Mutations in an antibody Fv designed against a SUI1 homolog

The target was the protein translation factor SUI1 homolog from Saliceae, a member of a family involved in start codon selection. The modelled site centred on two helices and their adjoining loops, where hydrophobic side chains lay among charged ones.

Target sequence: MSEFDNAIPTAFDPFAEANAEDSGAGTKDYVHVRVQQRNGRKSLTTVQGLKKDYSYNKILKDLKKEFCCNGTVVQDPELGQVIQLQGDQRKNVSSFLVQAGIVKKENIKIHGF

Starting Fv: VH: EVQLVQSGAEVKKPGASVKVSCKASGYTFTRAAMHWVRQAPGQGLEWMGRIIPILGEPNYAQKFQGRVTMTRDTSISTAYMELSRLRSDDTAVYYCARHIFDYWGQGTLVTVSS VL: QSVLTQPPSVSEAPRQRVTISCSGSSSNFERLDVHWYQQLPGKAPKLLIYYNNQRAAGVSDRFSGSKSGTSASLAISGLQSEDEADYYCAAEAENSPATVFGGGTKLTVL

Structure prediction before any mutation:
Amino acid sequence: MSEFDNAIPTAFDPFAEANAEDSGAGTKDYVHVRVQQRNGRKSLTTVQGLKKDYSYNKILKDLKKEFCCNGTVVQDPELGQVIQLQGDQRKNVSSFLVQAGIVKKENIKIHGF
Amino acid sequence: EVQLVQSGAEVKKPGASVKVSCKASGYTFTRAAMHWVRQAPGQGLEWMGRIIPILGEPNYAQKFQGRVTMTRDTSISTAYMELSRLRSDDTAVYYCARHIFDYWGQGTLVTVSS
Amino acid sequence: QSVLTQPPSVSEAPRQRVTISCSGSSSNFERLDVHWYQQLPGKAPKLLIYYNNQRAAGVSDRFSGSKSGTSASLAISGLQSEDEADYYCAAEAENSPATVFGGGTKLTVL
């Protein structure tokens, strides 16, 4: 029975090959996941470009619970609503968004490292 | 171990509705989308729609828009698919499957006949 | 719904190798990831290959996937009678949350 288990492994990472991105956000329908180093502070992961009609607060609540991290939704004049998470959560949040069906794998861009 | 257990087979008359349940265990229900796929006798797989359990947000295939309702109850880790105004060509095995179809329920045969 | 085209059937002798193709109709097919499923008679489908070429846990290394351009392939080497099944490819539609399944390929081991 266990030999026929077709499950995706528990530590599945749909982004094992990192995406490279040279262009900024704007005219593309991508969700961008970035890390920001802050002087004298822990890094910050940002998620921009989720669908406007989704409840960002429900998504953030689950992200904070799953990753045991601080986070908030901020309103950016250029980018609209942006989820911020404490630490480098790029892989965790990207995997979550894809598995939960919130973002398609091909429509997410992970920037940096 | 991940399991998706569906409700039992149903026999329905044309014009009726059917509601199939899919109880998930072995993982956190809200972390994966739940899809519904049907298979008519001797035919291939047909995607009907999916629901995002954390949001309660469904999306339906155009063919079923207006006849299908997908819901969930996160307190019991269960997804539901209801198909209304049944016709004989809705006779099929109905499957739930977790994103990206890595686990499937055992299937629920729905037979629509006079 | 977009179309993924598979041959309706393929056959090959035991111990040989067979490939099953899956062709996309979209110009963006190379951006889409393809998954492969095996359906034994009377059973639910089960995942074989995900994200083009990754084998699901417990799947024999006789199964492999590849993708290039507008076509994806599932290869099965060392064919056994137990491999007789229907095989489906799937991909997410380009501009919607829908999943598109290929029409399925019936494999016969002669």

Binder residues carry the prefix H: (heavy chain) or L: (light chain), and unprefixed residues belong to the target. Numbering is sequential along each chain. Every structure and effect described here was computed rather than measured. Each mutant was made from, and compared with, the best design so far, called the parent sequence.

(1) H:Arg31Lys/H:Ile54Lys altered CDR-H1 and CDR-H2. The arginine had formed a salt bridge with Glu66 and a backbone hydrogen bond with Ala100, the isoleucine had touched Lys58, and both had rested against Phe96. Predicted affinity came out far behind that of the parent sequence. The mutant could not be placed reliably on the target. Poorer packing around Phe96 or repulsion from Lys58 may have contributed, but the mutations were not tested separately.

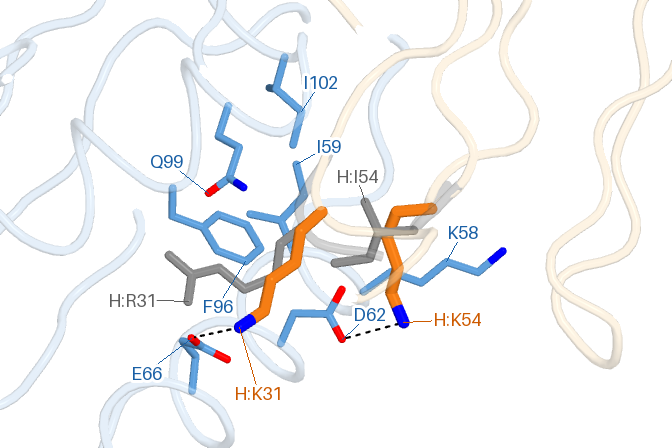
H:Arg31Lys/H:Ile54Lys near Lys58, Glu66 and Phe96, with old side chains in gray, new ones in orange and target residues in blue. Throughout, dashed lines are the polar contacts of just the one model drawn; the description keeps to bonds found in a majority of the models.

(2) L:Arg31Tyr/L:Tyr51Met replaced a CDR-L1 arginine with no consistent target contact and a CDR-L2 tyrosine that lay against Phe12, Pro14 and Lys105. In the model, the pair appeared to leave the Fv worse at binding. L:Met51 only grazed Lys105 and L:Tyr31 found no lasting partner, although H:Leu55 reached Ile59. Lost aromatic packing was a plausible cause, but removing the arginine may also have mattered.

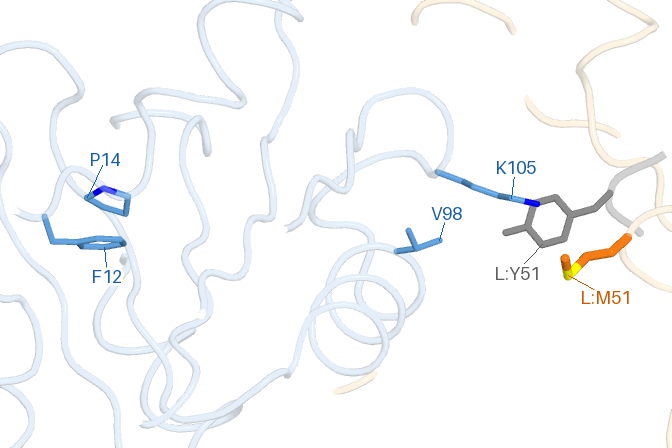
L:Tyr51Met with target residues Phe12, Pro14, Val98 and Lys105.

(3) L:Arg31Trp changed the same unengaged arginine alone. The interface was predicted to become much weaker. The tryptophan made no stable contact either, and the Fv shifted on the target. Direct contacts did not explain the loss.

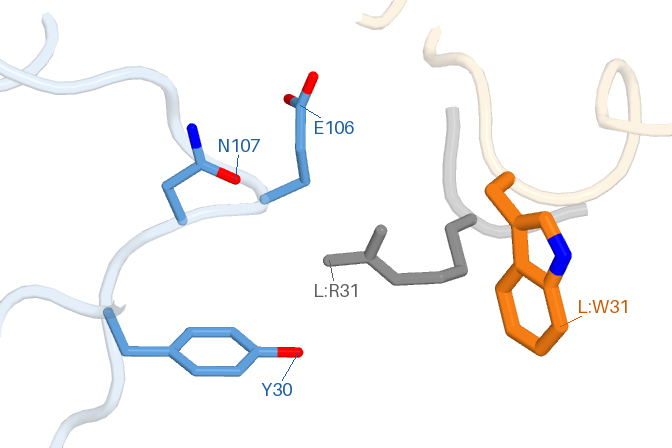
L:Arg31Trp with target residues Tyr30, Glu106 and Asn107.

(4) H:Ala32Phe enlarged a CDR-H1 residue that had only brushed Gln99 and Ala100. Its computed affinity came out ahead, and it became the parent sequence. The ring packed against Gln99, and H:Leu55 gained contact with Ile59. Phenylalanine probably filled space that alanine had left empty.

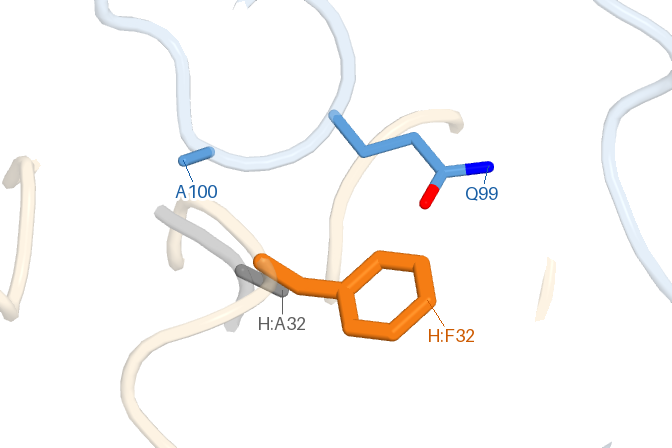
H:Ala32Phe with target residues Gln99 and Ala100.

(5) L:Glu92Leu removed a CDR-L3 negative charge that sat close to the similarly charged Glu106. The mutant appeared to bind less well in the model. Leucine scarcely reached Lys104, and the Fv moved. H:His99 gained a hydrogen bond to the Gln99 backbone, while H:Ile54 lost Phe96 and L:Tyr50 lost Phe12. This rearrangement may have outweighed any relief of repulsion.

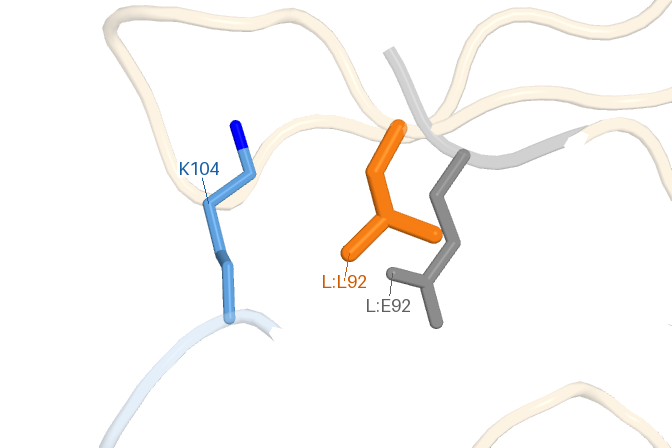
L:Glu92Leu with target residue Lys104.

(6) H:His99Phe changed a CDR-H3 residue that rested against the target's Gln99. The interface was predicted to strengthen, and the mutation was carried forward. Phenylalanine contacted Val98 as well as Gln99, suggesting that a nonpolar ring suited this end of the helix. The gain came despite H:Ile54 losing Phe96 and L:Tyr51 losing Lys105.

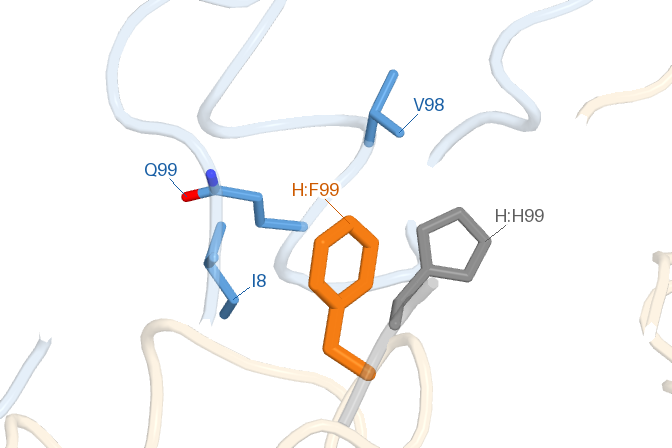
H:His99Phe with target residues Ile8, Val98 and Gln99.

(7) H:Ile52Trp replaced a CDR-H2 side chain lying against Gly101 and Ile102. Predicted affinity fell far behind that of the parent sequence. No dependable binding geometry emerged. The indole was probably too large for a position so close to the target's backbone.

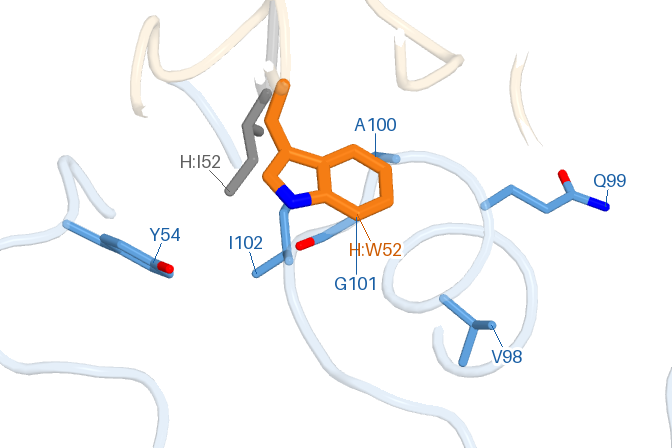
H:Ile52Trp superimposed on the parent pose, with target residues including Tyr54, Gly101 and Ile102.

(8) H:Phe99Thr put a small polar residue in place of the ring touching Val98 and Gln99. In the model, this left the Fv a poorer binder. Threonine kept contact with Gln99 and hydrogen-bonded to its backbone, and H:Ile54 regained Phe96, but the Val98 contact disappeared. Histidine had also lacked that contact, so covering Val98 seemed to be the advantage of phenylalanine.

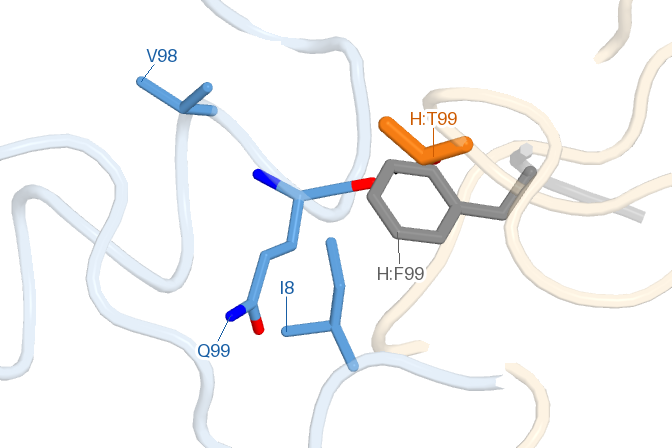
H:Phe99Thr with target residues Ile8, Val98 and Gln99.

(9) H:Asp102His changed a CDR-H3 residue that contacted Ile8, near the target's N terminus. The computed interface became weaker. Histidine still touched Ile8, and H:Ile54 regained Phe96, so the contacts offered no clear explanation.

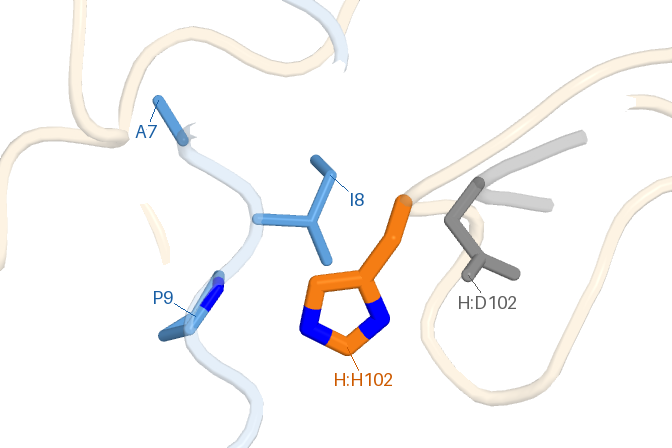
H:Asp102His with target residues Ala7, Ile8 and Pro9.

(10) H:Ala33Leu lengthened a CDR-H1 residue whose backbone hydrogen-bonded to that of Gln99. Predicted affinity came out about even, and the parent sequence was retained. Leucine kept the bond and added packing against Ala100 and Gly101. Elsewhere, H:Ile54 regained Phe96, L:Tyr51 exchanged Phe12 for Lys105, and H:Arg31 lost its packing against Glu66. The gains and losses may have cancelled.

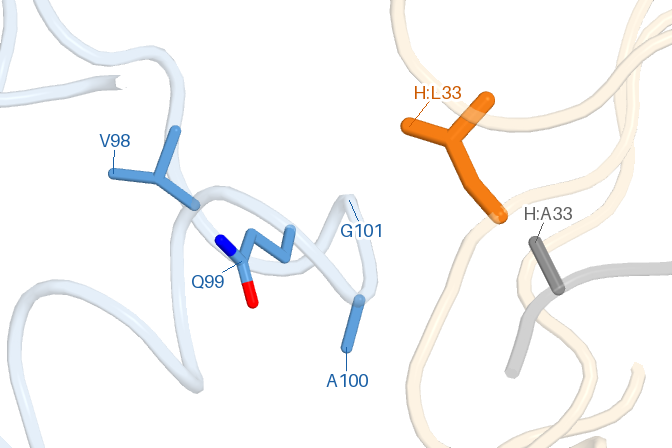
H:Ala33Leu with target residues Val98, Gln99, Ala100 and Gly101.

(11) H:Asp102Phe substituted a hydrophobic ring for the aspartate beside Ile8. The modelled Fv appeared far worse at binding, and its position on the target was uncertain. Together with the histidine result, this suggested that the position needed aspartate's small size or negative charge, perhaps to maintain the shape of CDR-H3.

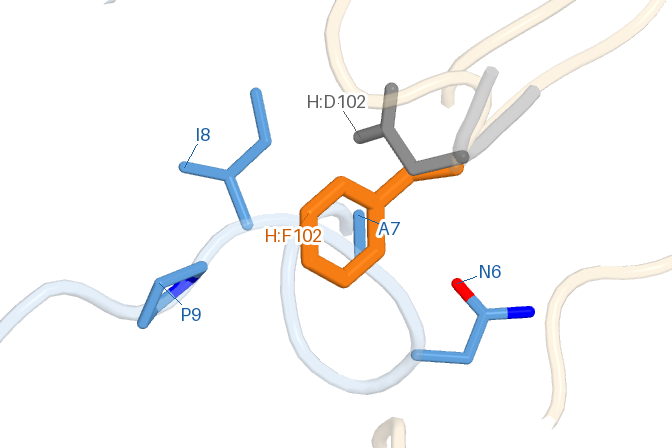
H:Asp102Phe superimposed on the parent pose, with target residues Asn6, Ala7, Ile8 and Pro9.

(12) H:Leu55Glu/L:Glu92Trp replaced a CDR-H2 leucine touching Tyr54, Ser55 and Ile59, and the glutamate lying against Lys104 near Glu106. The interface was predicted to weaken greatly, and no well-defined complex was obtained. Burying a charge against Tyr54 and Ile59 could have been costly, as could losing L:Glu92, but their shares could not be separated.

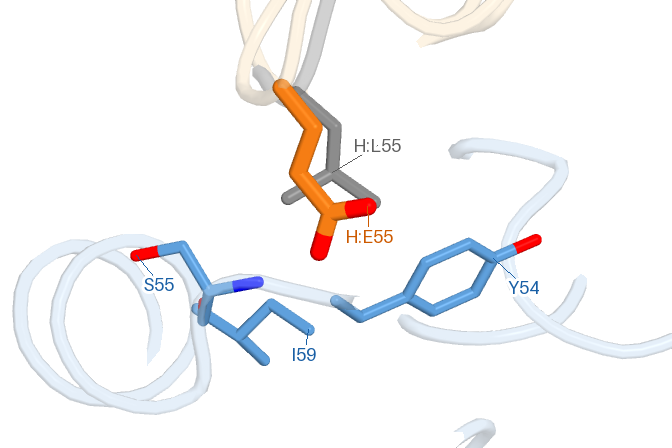
H:Leu55Glu superimposed on the parent pose, with target residues Tyr54, Ser55 and Ile59.

(13) L:Tyr50His altered a framework residue that by then only skimmed Ala7 and Pro9. Computed affinity was roughly level with that of the parent sequence, which was kept. Histidine made no persistent contact, and the Fv shifted, restoring H:Ile54 against Phe96 while separating H:Asp102 from Ile8 and L:Tyr51 from Phe12. These contacts with the target's N-terminal segment seemed to contribute little.

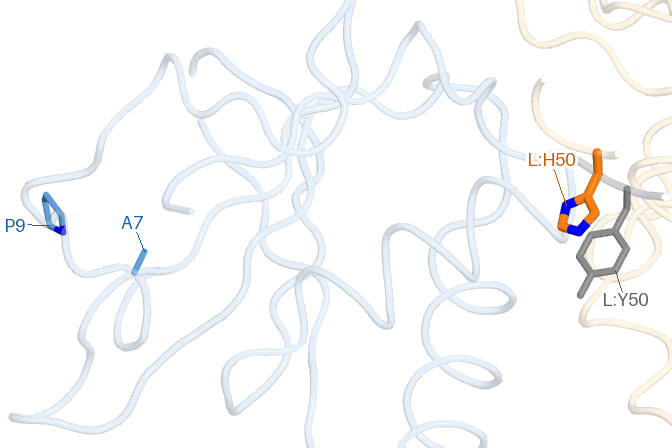
L:Tyr50His with target residues Ala7 and Pro9.

(14) H:Leu55Ile moved the branch point of the side chain contacting Tyr54, Ser55 and Ile59. In the model, binding appeared no better or worse, and the mutation was not retained. Isoleucine touched only Tyr54, but H:Glu57 gained a hydrogen bond to that tyrosine and H:Ile54 regained Phe96, possibly compensating.

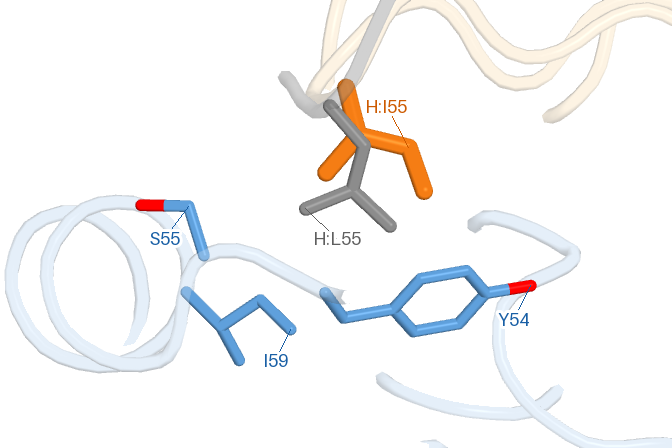
H:Leu55Ile with target residues Tyr54, Ser55 and Ile59.

(15) H:Ala33Val/L:Glu94Tyr changed the alanine that shared a backbone hydrogen bond with Gln99 and a CDR-L3 glutamate in marginal contact with Lys104. The predicted interface became stronger, and both mutations were kept. Valine preserved the bond and packed against Ala100 and Gly101, while tyrosine still only grazed Lys104. The Fv shifted and H:Ile54 regained Phe96, but packing was lost between H:Arg31 and Glu66, H:Asp102 and Ile8, and L:Tyr51 and Phe12. Valine may have fitted more comfortably than leucine, which had made the same contacts without benefit, but neither mutation could be credited alone.

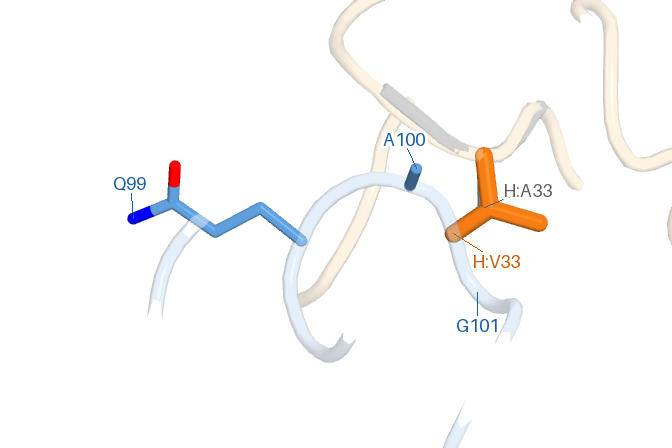
H:Ala33Val with target residues Gln99, Ala100 and Gly101.

The best design overall carried H:Ala32Phe/H:Ala33Val/H:His99Phe/L:Glu94Tyr. It was predicted to bind far better than the starting Fv, and its interface was modelled with confidence.

Final Fv: VH: EVQLVQSGAEVKKPGASVKVSCKASGYTFTRFVMHWVRQAPGQGLEWMGRIIPILGEPNYAQKFQGRVTMTRDTSISTAYMELSRLRSDDTAVYYCARFIFDYWGQGTLVTVSS VL: QSVLTQPPSVSEAPRQRVTISCSGSSSNFERLDVHWYQQLPGKAPKLLIYYNNQRAAGVSDRFSGSKSGTSASLAISGLQSEDEADYYCAAEAYNSPATVFGGGTKLTVL

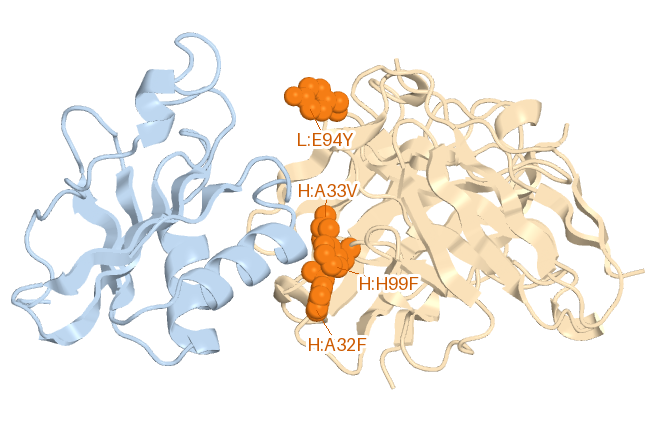
The whole final complex, with the target in pale blue, the binder in pale orange and side chains that differ from the start as orange spheres.

Taken together, the predictions favored close hydrophobic packing around the target's Val98 to Ile102. This came from aromatic rings at H:Phe32 and H:Phe99 and aliphatic side chains at H:Val33 and H:Ile52, supported by hydrogen bonds to the target's backbone from H:Arg31, H:Val33 and H:Arg50. Alongside them, the aliphatic H:Ile54 and H:Leu55 covered the patch formed by Tyr54, Ile59 and Phe96. Polar contacts completed the modelled interface: H:Thr30 hydrogen-bonded to Asp62, H:Arg31 and L:Asp33 formed salt bridges with Glu66 and Lys105 respectively, and the CDR-L3 backbone held Lys104.

The predictions disfavored tryptophan in place of H:Ile52 or L:Arg31, rings in place of H:Asp102, polar replacements for H:Phe99 and hydrophobic replacements for L:Glu92. Charges in place of H:Ile54 or H:Leu55 also fared poorly, although they were tested only in double mutants.